# Side-chain swaps in a minibinder against a Nocardia primase/polymerase domain protein

Target sequence: MIAEARTPEQWAQMYVSCGLPGTHSTTPGFVILPLSDEVTAVNTPGEIGDRVVALMPERHLYGPVLARPNPARYTFLTHYDRVTEPEVVETLLRYGVDTGPYRANVILPTGLGPITREERYWLCSPRPDEPLPPLTLLLEVVAACLETPAAPE

Starting binder sequence: MSEFEKALEKYMLKGLSEKEKKNQKLYMEARKDKIEEFEKLIKEGKAKEAIKFILETGLDMLISHAQIAIEILEEKGKDPEVYKKFLEKLKKN

Backbone model:
Amino acid sequence: MIAEARTPEQWAQMYVSCGLPGTHSTTPGFVILPLSDEVTAVNTPGEIGDRVVALMPERHLYGPVLARPNPARYTFLTHYDRVTEPEVVETLLRYGVDTGPYRANVILPTGLGPITREERYWLCSPRPDEPLPPLTLLLEVVAACLETPAAPE
Amino acid sequence: MSEFEKALEKYMLKGLSEKEKKNQKLYMEARKDKIEEFEKLIKEGKAKEAIKFILETGLDMLISHAQIAIEILEEKGKDPEVYKKFLEKLKKN
């Protein structure tokens, strides 16, 4: 018992220091990042998200990636640099990809219980000195990943 | 559209640019069936099933939906008890 476990509020303050403004604990005890005009998210189904994770470093794009198992799904945190065109949103929604910043939230991992430890975890953690990738560049990577690779023939 | 649904939509669109309002309406329509399922579970008192539904769908915003529902109902002098019970059960699980 050398160090106390972090409280939800201490986790929230840590996430704010990592460039996720507005992160706070809620009445249920979750630590929540509200999506905003500074930080938004791209949520993908697992198969698309796997391809995005693989392609990002090839495009020199780096940033926090939250994974959620059962079923596999990914959340990519981004800087909200431009309002996405509605026709692009429509296309993304057809593939189960959403980029919903408005009045939405992301529950962040804390390790304080099974839901926050086992139901979500960082593939790539946010870091204080690393800016979030722009939404526009991440969506270019996502768009490249929407099509199923053609069968070998 | 009910008075509650109109208030919810107004809350969800508040402060957004015209393009952002278009996008938000697209998100809301895409999520409509899931929001309705969540509301049904809450109103039937099926808090554990509602929690599982959030986890399985990955729609973290449904927690915010319950919080917003309480705020709207209290502003209108209406009873938010069903949503408060859900959030209390969520805290304990």

The target was a DNA primase/polymerase bifunctional N-terminal domain-containing protein from Nocardia, possibly a single domain of it. Helix 2 of the 93-residue binder lay along target residues from Tyr80 to Tyr102. Binder helices 3 to 5 met target Arg68, Arg73 and Arg120 and a nonpolar patch around target Pro28, Phe30 and Ile107. All structures and binding effects below were computed, and none is an experimental finding.

Each mutant was made from, and compared with, the running best, initially the starting design.

## 1. Thr57Gly and Met61Ala

Binder Thr57, in helix 3, grazed target Arg73, while binder Met61, in helix 4, had no stable contact. Given these swaps, the model expected greatly diminished binding. No reliable pose emerged. The sparse original contacts did not explain this, although trimming both side chains may have destabilized the binder's fold.

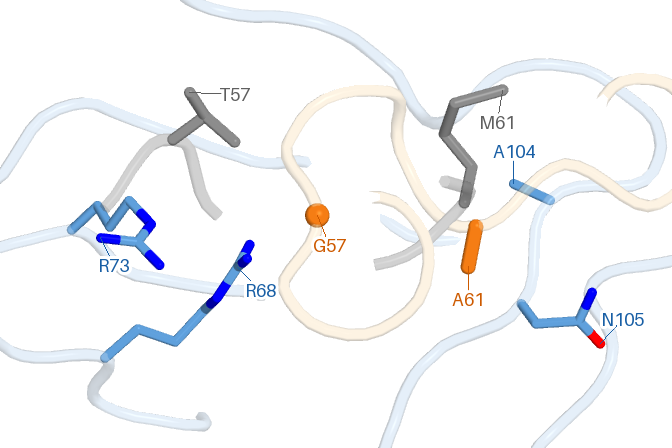
Thr57Gly and Met61Ala (old side chains gray, new orange) with target Arg68, Arg73, Ala104 and Asn105 (blue). Dashes in these pictures mark polar contacts in a single prediction; some don't hold up in repeat predictions, and the text doesn't count them.

## 2. Tyr11Gln and Glu20Leu

The backbone of binder Tyr11, in helix 1, hydrogen-bonded to target Arg103. Binder Glu20, in helix 2, hydrogen-bonded to target Tyr80 and rested against Val83 and Tyr102. The predicted verdict was a severely impaired binder, which could not be placed confidently. Leucine cannot reproduce glutamate's hydrogen bond, but either swap could have contributed.

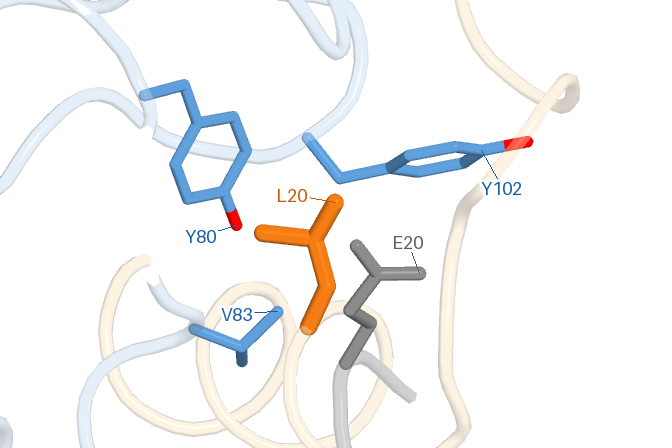
Glu20Leu with target Tyr80, Val83 and Tyr102.

## 3. Leu55Phe

Binder Leu55, in helix 3, made a backbone hydrogen bond to target Arg73. For this mutant, predicted affinity stayed about level, and the swap was not kept. Phenylalanine reached target Phe30, Ile107 and Glu118, but binder Tyr27 lost its bond to the target Thr99 backbone, so gains and losses may have cancelled.

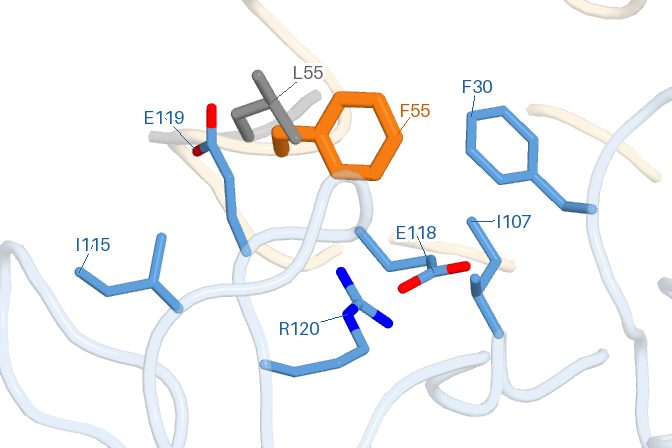
Leu55Phe with target Phe30, Ile107, Ile115 and Glu118.

## 4. Lys19Tyr and Asn23Met

In helix 2, binder Lys19 formed a salt bridge with target Glu85, and binder Asn23 hydrogen-bonded to the target Thr84 backbone. What followed from the swaps was a large predicted impairment, with no dependable pose. Neither replacement could supply the original polar interaction, which probably mattered at one or both positions.

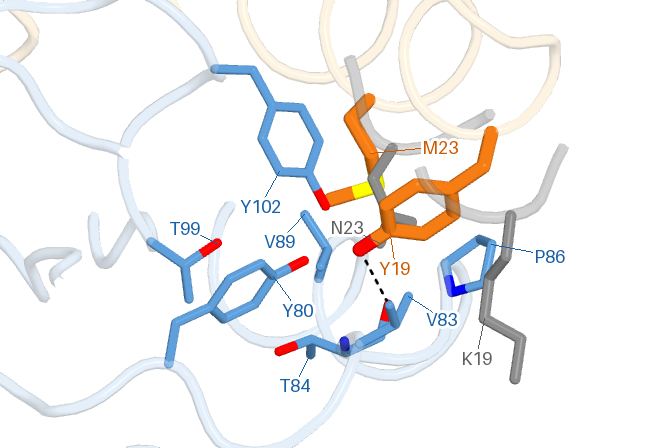
Lys19Tyr and Asn23Met with target Val83, Thr84, Pro86 and Val89.

## 5. Arg31Lys

Binder Arg31, in helix 2, formed a salt bridge with target Asp98. Given Arg31Lys, the model expected essentially unaltered binding, and arginine stayed. Lysine preserved the bridge, suggesting that either positive side chain served, although binder Tyr27 lost some contacts.

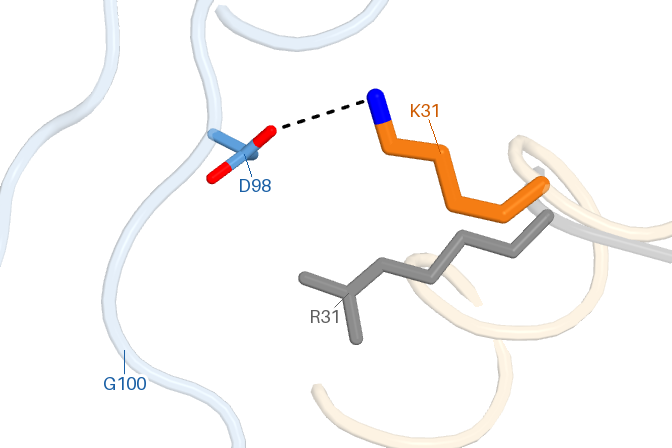
Arg31Lys with target Asp98 and Gly100.

## 6. Gln67Glu

Binder Gln67, in helix 4, only brushed target Thr26 and Pro28. The computed verdict was an equivalent binder, which was not adopted. Glutamate touched the same residues just as lightly, so the added charge apparently found no partner.

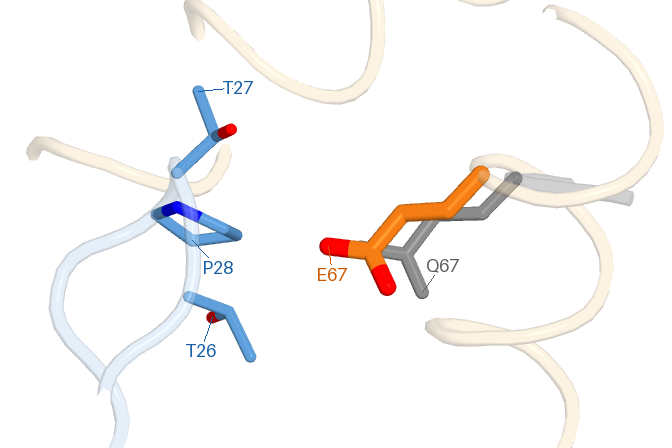
Gln67Glu with target Thr26, Thr27 and Pro28.

## 7. Tyr11Asp and Glu20Gln

Binder Tyr11 and Glu20 hydrogen-bonded to target Arg103 and Tyr80, respectively. For this mutant, predicted affinity fell steeply, and the complex became uncertain. Glutamine retains glutamate's size but may have been a poorer acceptor for target Tyr80. Aspartate could also have unsettled binder helix 1.

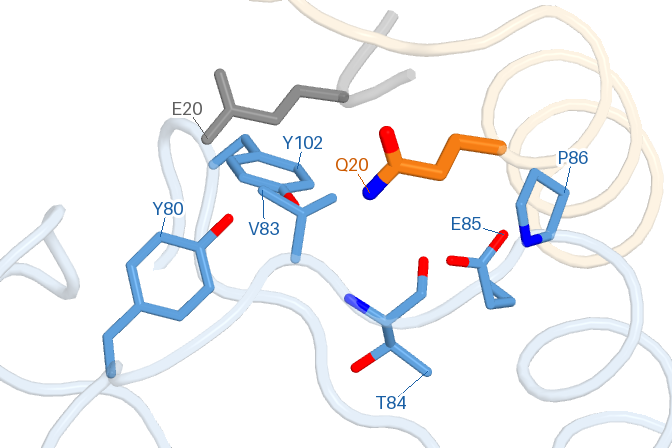
Glu20Gln, overlaid on the earlier design's pose, with target Tyr80, Val83 and Tyr102.

## 8. Glu56Arg and Leu87Ala

The backbone of binder Glu56, in helix 3, bonded to target Arg73, and binder Leu87, in helix 5, lay against target Pro28. What followed for modelled binding was no net effect, and neither swap was kept. Arginine retained the backbone bond and added a salt bridge to target Glu119, perhaps offsetting the contact that alanine gave up.

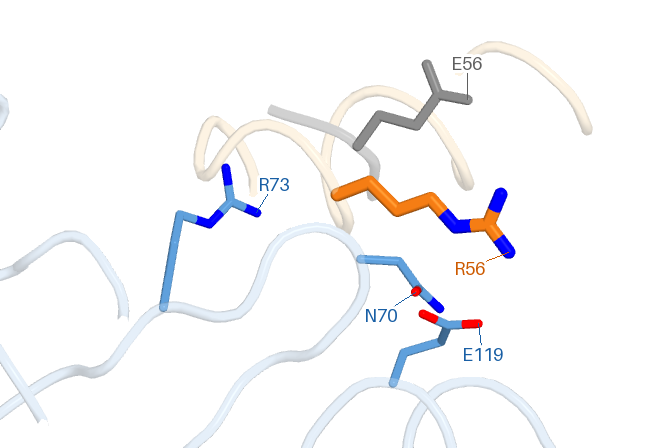
Glu56Arg with target Asn70, Arg73 and Glu119.

## 9. Arg31Leu and Gly58Val

Binder Arg31 paired with target Asp98, and binder Gly58, in a loop, made a backbone bond to target Arg68. Given these swaps, the model expected diminished binding. Leucine made no lasting contact, while valine settled against target Asn43 and Arg73. Losing the salt bridge that lysine had preserved was a plausible cause, as was strain in the loop.

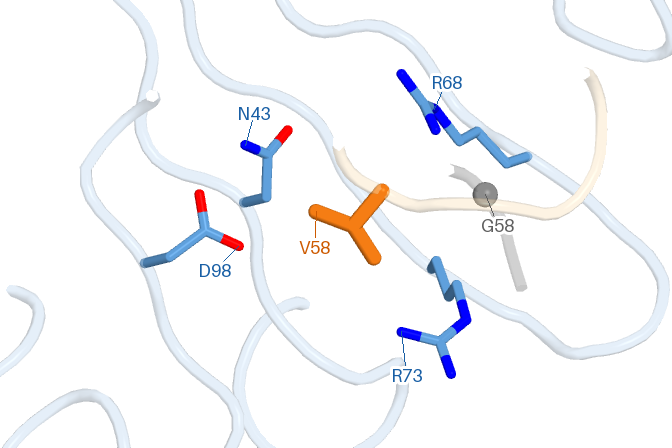
Gly58Val with target Asn43, Arg68, Arg73 and Asp98.

## 10. Tyr11Arg and Ser64Thr

Binder Tyr11 bonded through its backbone to target Arg103, and binder Ser64, in helix 4, hydrogen-bonded to target Asn105. The predicted verdict was a comparable binder, so the running best stood. Both bonds survived, probably because one needed no particular side chain and threonine retained a hydroxyl for the other.

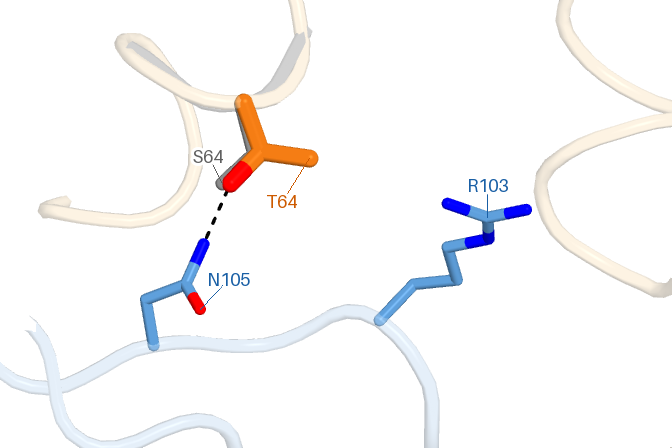
Ser64Thr with target Arg103 and Asn105.

## 11. Tyr11Arg

Binder Tyr11, the partner of target Arg103, was here swapped alone. Predicted affinity stayed level with the running best, which was retained. The new arginine merely skimmed target Arg103. This tolerance pointed toward binder Glu20 as the sensitive position in mutants 2 and 7, although their swaps were never tested singly.

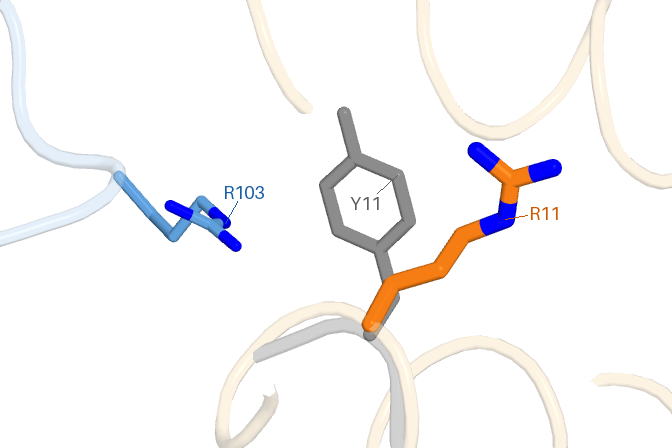
Tyr11Arg with target Arg103.

## 12. Asn23Lys and Tyr27His

In helix 2, binder Asn23 bonded to the target Thr84 backbone. Binder Tyr27 hydrogen-bonded to target Thr99 and nestled among target Val89, Leu93, Asp98 and Pro101. What followed for predicted binding was severe impairment, without a trustworthy pose. Lysine may have been too long for the backbone bond, or histidine too small to fill tyrosine's place.

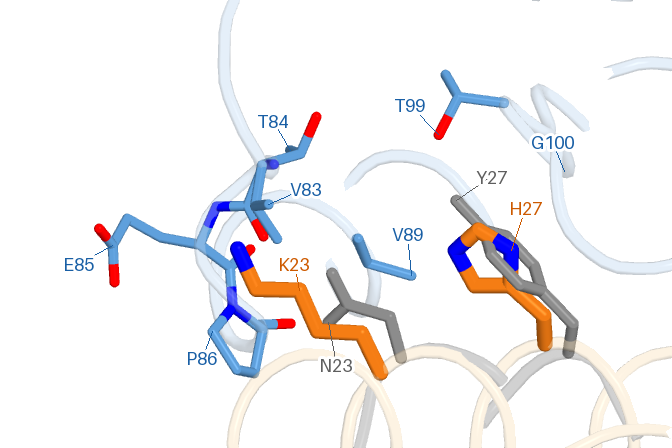
Asn23Lys and Tyr27His, overlaid on the earlier design's pose, with target Thr84, Pro86, Val89 and Thr99.

## 13. Ile63Ala

Binder Ile63, in helix 4, leaned on target Phe30 and Ile107. Given Ile63Ala, the model expected little change in binding, and isoleucine stayed. Alanine still touched both residues, and binder Ile51 gained contact with target Phe30 as binder Leu90 lost it, suggesting adaptable packing.

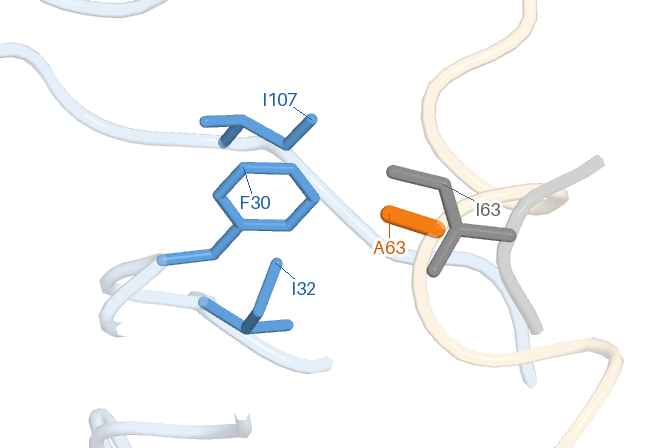
Ile63Ala with target Phe30, Ile32 and Ile107.

## 14. Ala30Pro

Binder Ala30, in helix 2, sat against target Leu93. The computed verdict was a greatly impaired binder, with no convincing placement on the target. Proline lacks the amide hydrogen needed for helical bonding and probably distorted this contact-rich helix.

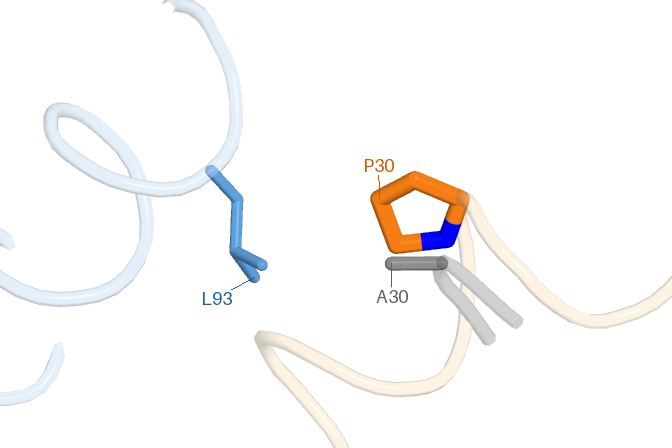
Ala30Pro, overlaid on the earlier design's pose, with target Leu93.

## 15. Leu16Phe

Binder Leu16, in the loop before helix 2, touched target Tyr102. For this mutant, predicted affinity held roughly level, and the starting design remained the running best. Phenylalanine lay against target Arg103 instead, apparently trading one contact for another.

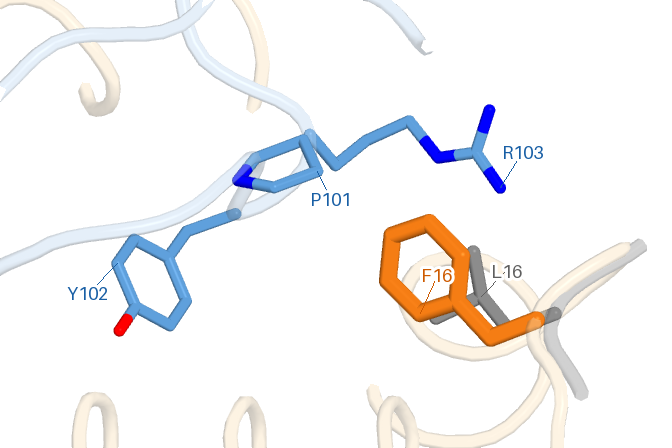
Leu16Phe with target Pro101, Tyr102 and Arg103.

## 16. Gln67Phe and Lys92Asn

Binder Gln67 scarcely reached target Thr26 and Pro28, and binder Lys92, in helix 5, had no persistent contact. What followed for predicted binding was enhancement, and this mutant became the running best.

Phenylalanine packed against target Thr26, Phe30 and Ile32, while asparagine stayed out of steady contact. Binder Ser64 also gained a bond to the target Asn105 backbone. The ring plausibly covered nonpolar surface that glutamine and glutamate had left unused, but the two swaps were not separated.

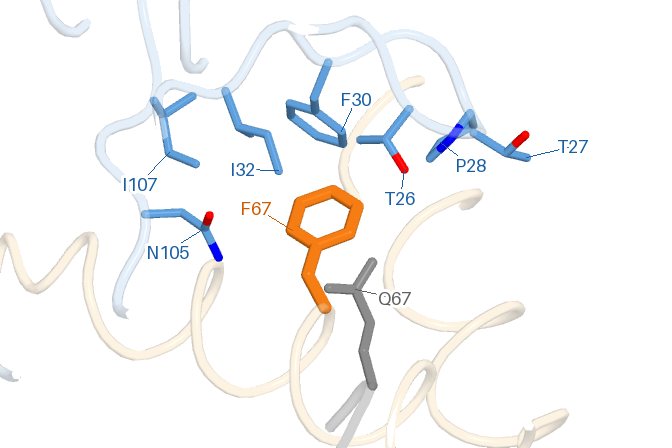
Gln67Phe with target Thr26, Pro28, Phe30 and Ile32.

## 17. Met12Phe and Leu87Met

In the new running best, binder Met12, in helix 1, brushed target Tyr102 and Arg103, and binder Leu87 rested on target Pro28. Given these swaps, the model expected diminished binding, and both were dropped. Phenylalanine met target Arg103, but methionine held no steady contact, the pose shifted, and binder Ser64 lost its new bond. Because alanine had earlier been tolerated at binder position 87, the shift seemed a likelier cause than that position's lost contact.

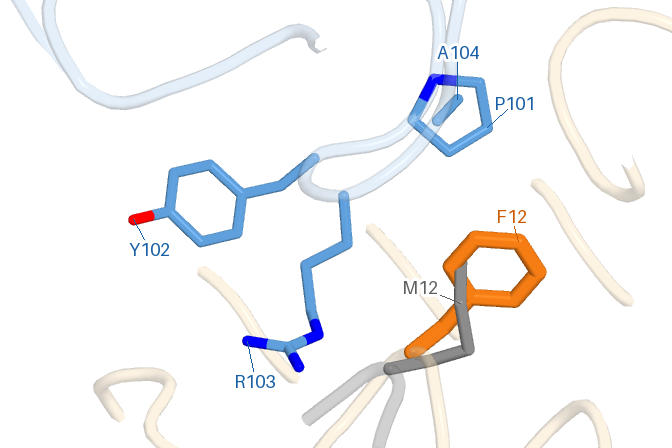
Met12Phe with target Pro101, Tyr102, Arg103 and Ala104.

## 18. Lys91Tyr

Binder Lys91, in helix 5, touched target Pro28 and Phe30 and hydrogen-bonded to the Pro28 backbone. The predicted verdict was an improved binder, which became the running best. Tyrosine spread across target Pro28, Gly29, Phe30 and Leu112. This broader packing apparently outweighed the lost hydrogen bond and binder Leu87's lost contact with target Pro28.

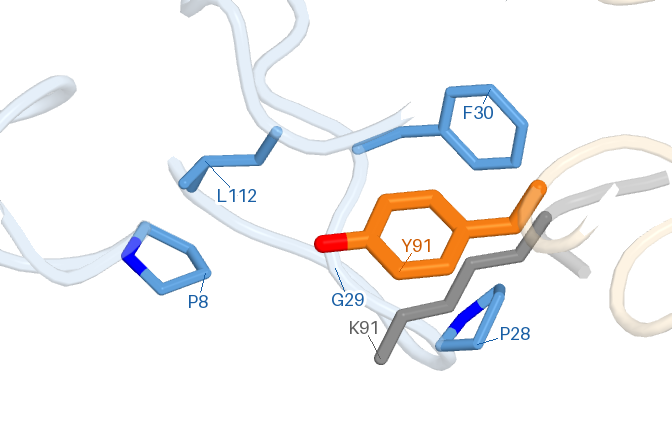
Lys91Tyr with target Pro28, Gly29, Phe30 and Leu112.

## The best design and what the target favored

Best design overall: MSEFEKALEKYMLKGLSEKEKKNQKLYMEARKDKIEEFEKLIKEGKAKEAIKFILETGLDMLISHAFIAIEILEEKGKDPEVYKKFLEKLYNN

It carried Gln67Phe, Lys91Tyr and Lys92Asn, had a confidently modelled interface, and was predicted to bind far better than the start.

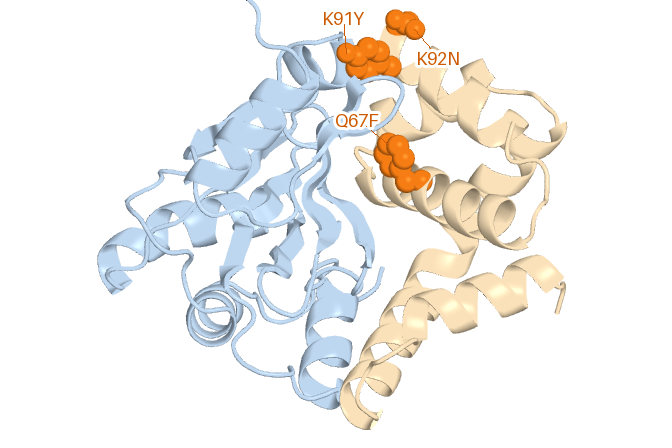
The final complex, with the target pale blue, the binder pale orange and side chains differing from the start as orange spheres.

The predictions favored an intact binder helix 2. Its charged residues Lys19, Glu20 and Arg31 (or lysine there) faced target Glu85, Tyr80 and Asp98, respectively. Binder Asn23 offered a short amide to the target Thr84 backbone, and binder Tyr27 supplied both a ring and a hydroxyl. Most evidence for these roles came from paired swaps, so individual contributions remained inferred.

Predicted gains came in mutants with aromatic rings at binder positions 67 and 91, over the nonpolar patch around target Phe30, with only Tyr91 tested alone. Binder positions 11, 16, 55 and 63 each tolerated a single swap without benefit. The predictions argued against proline in helix 2, against removing that helix's polar pairings, and against shrinking binder Thr57 and Met61 together, however little they touched the target at the start.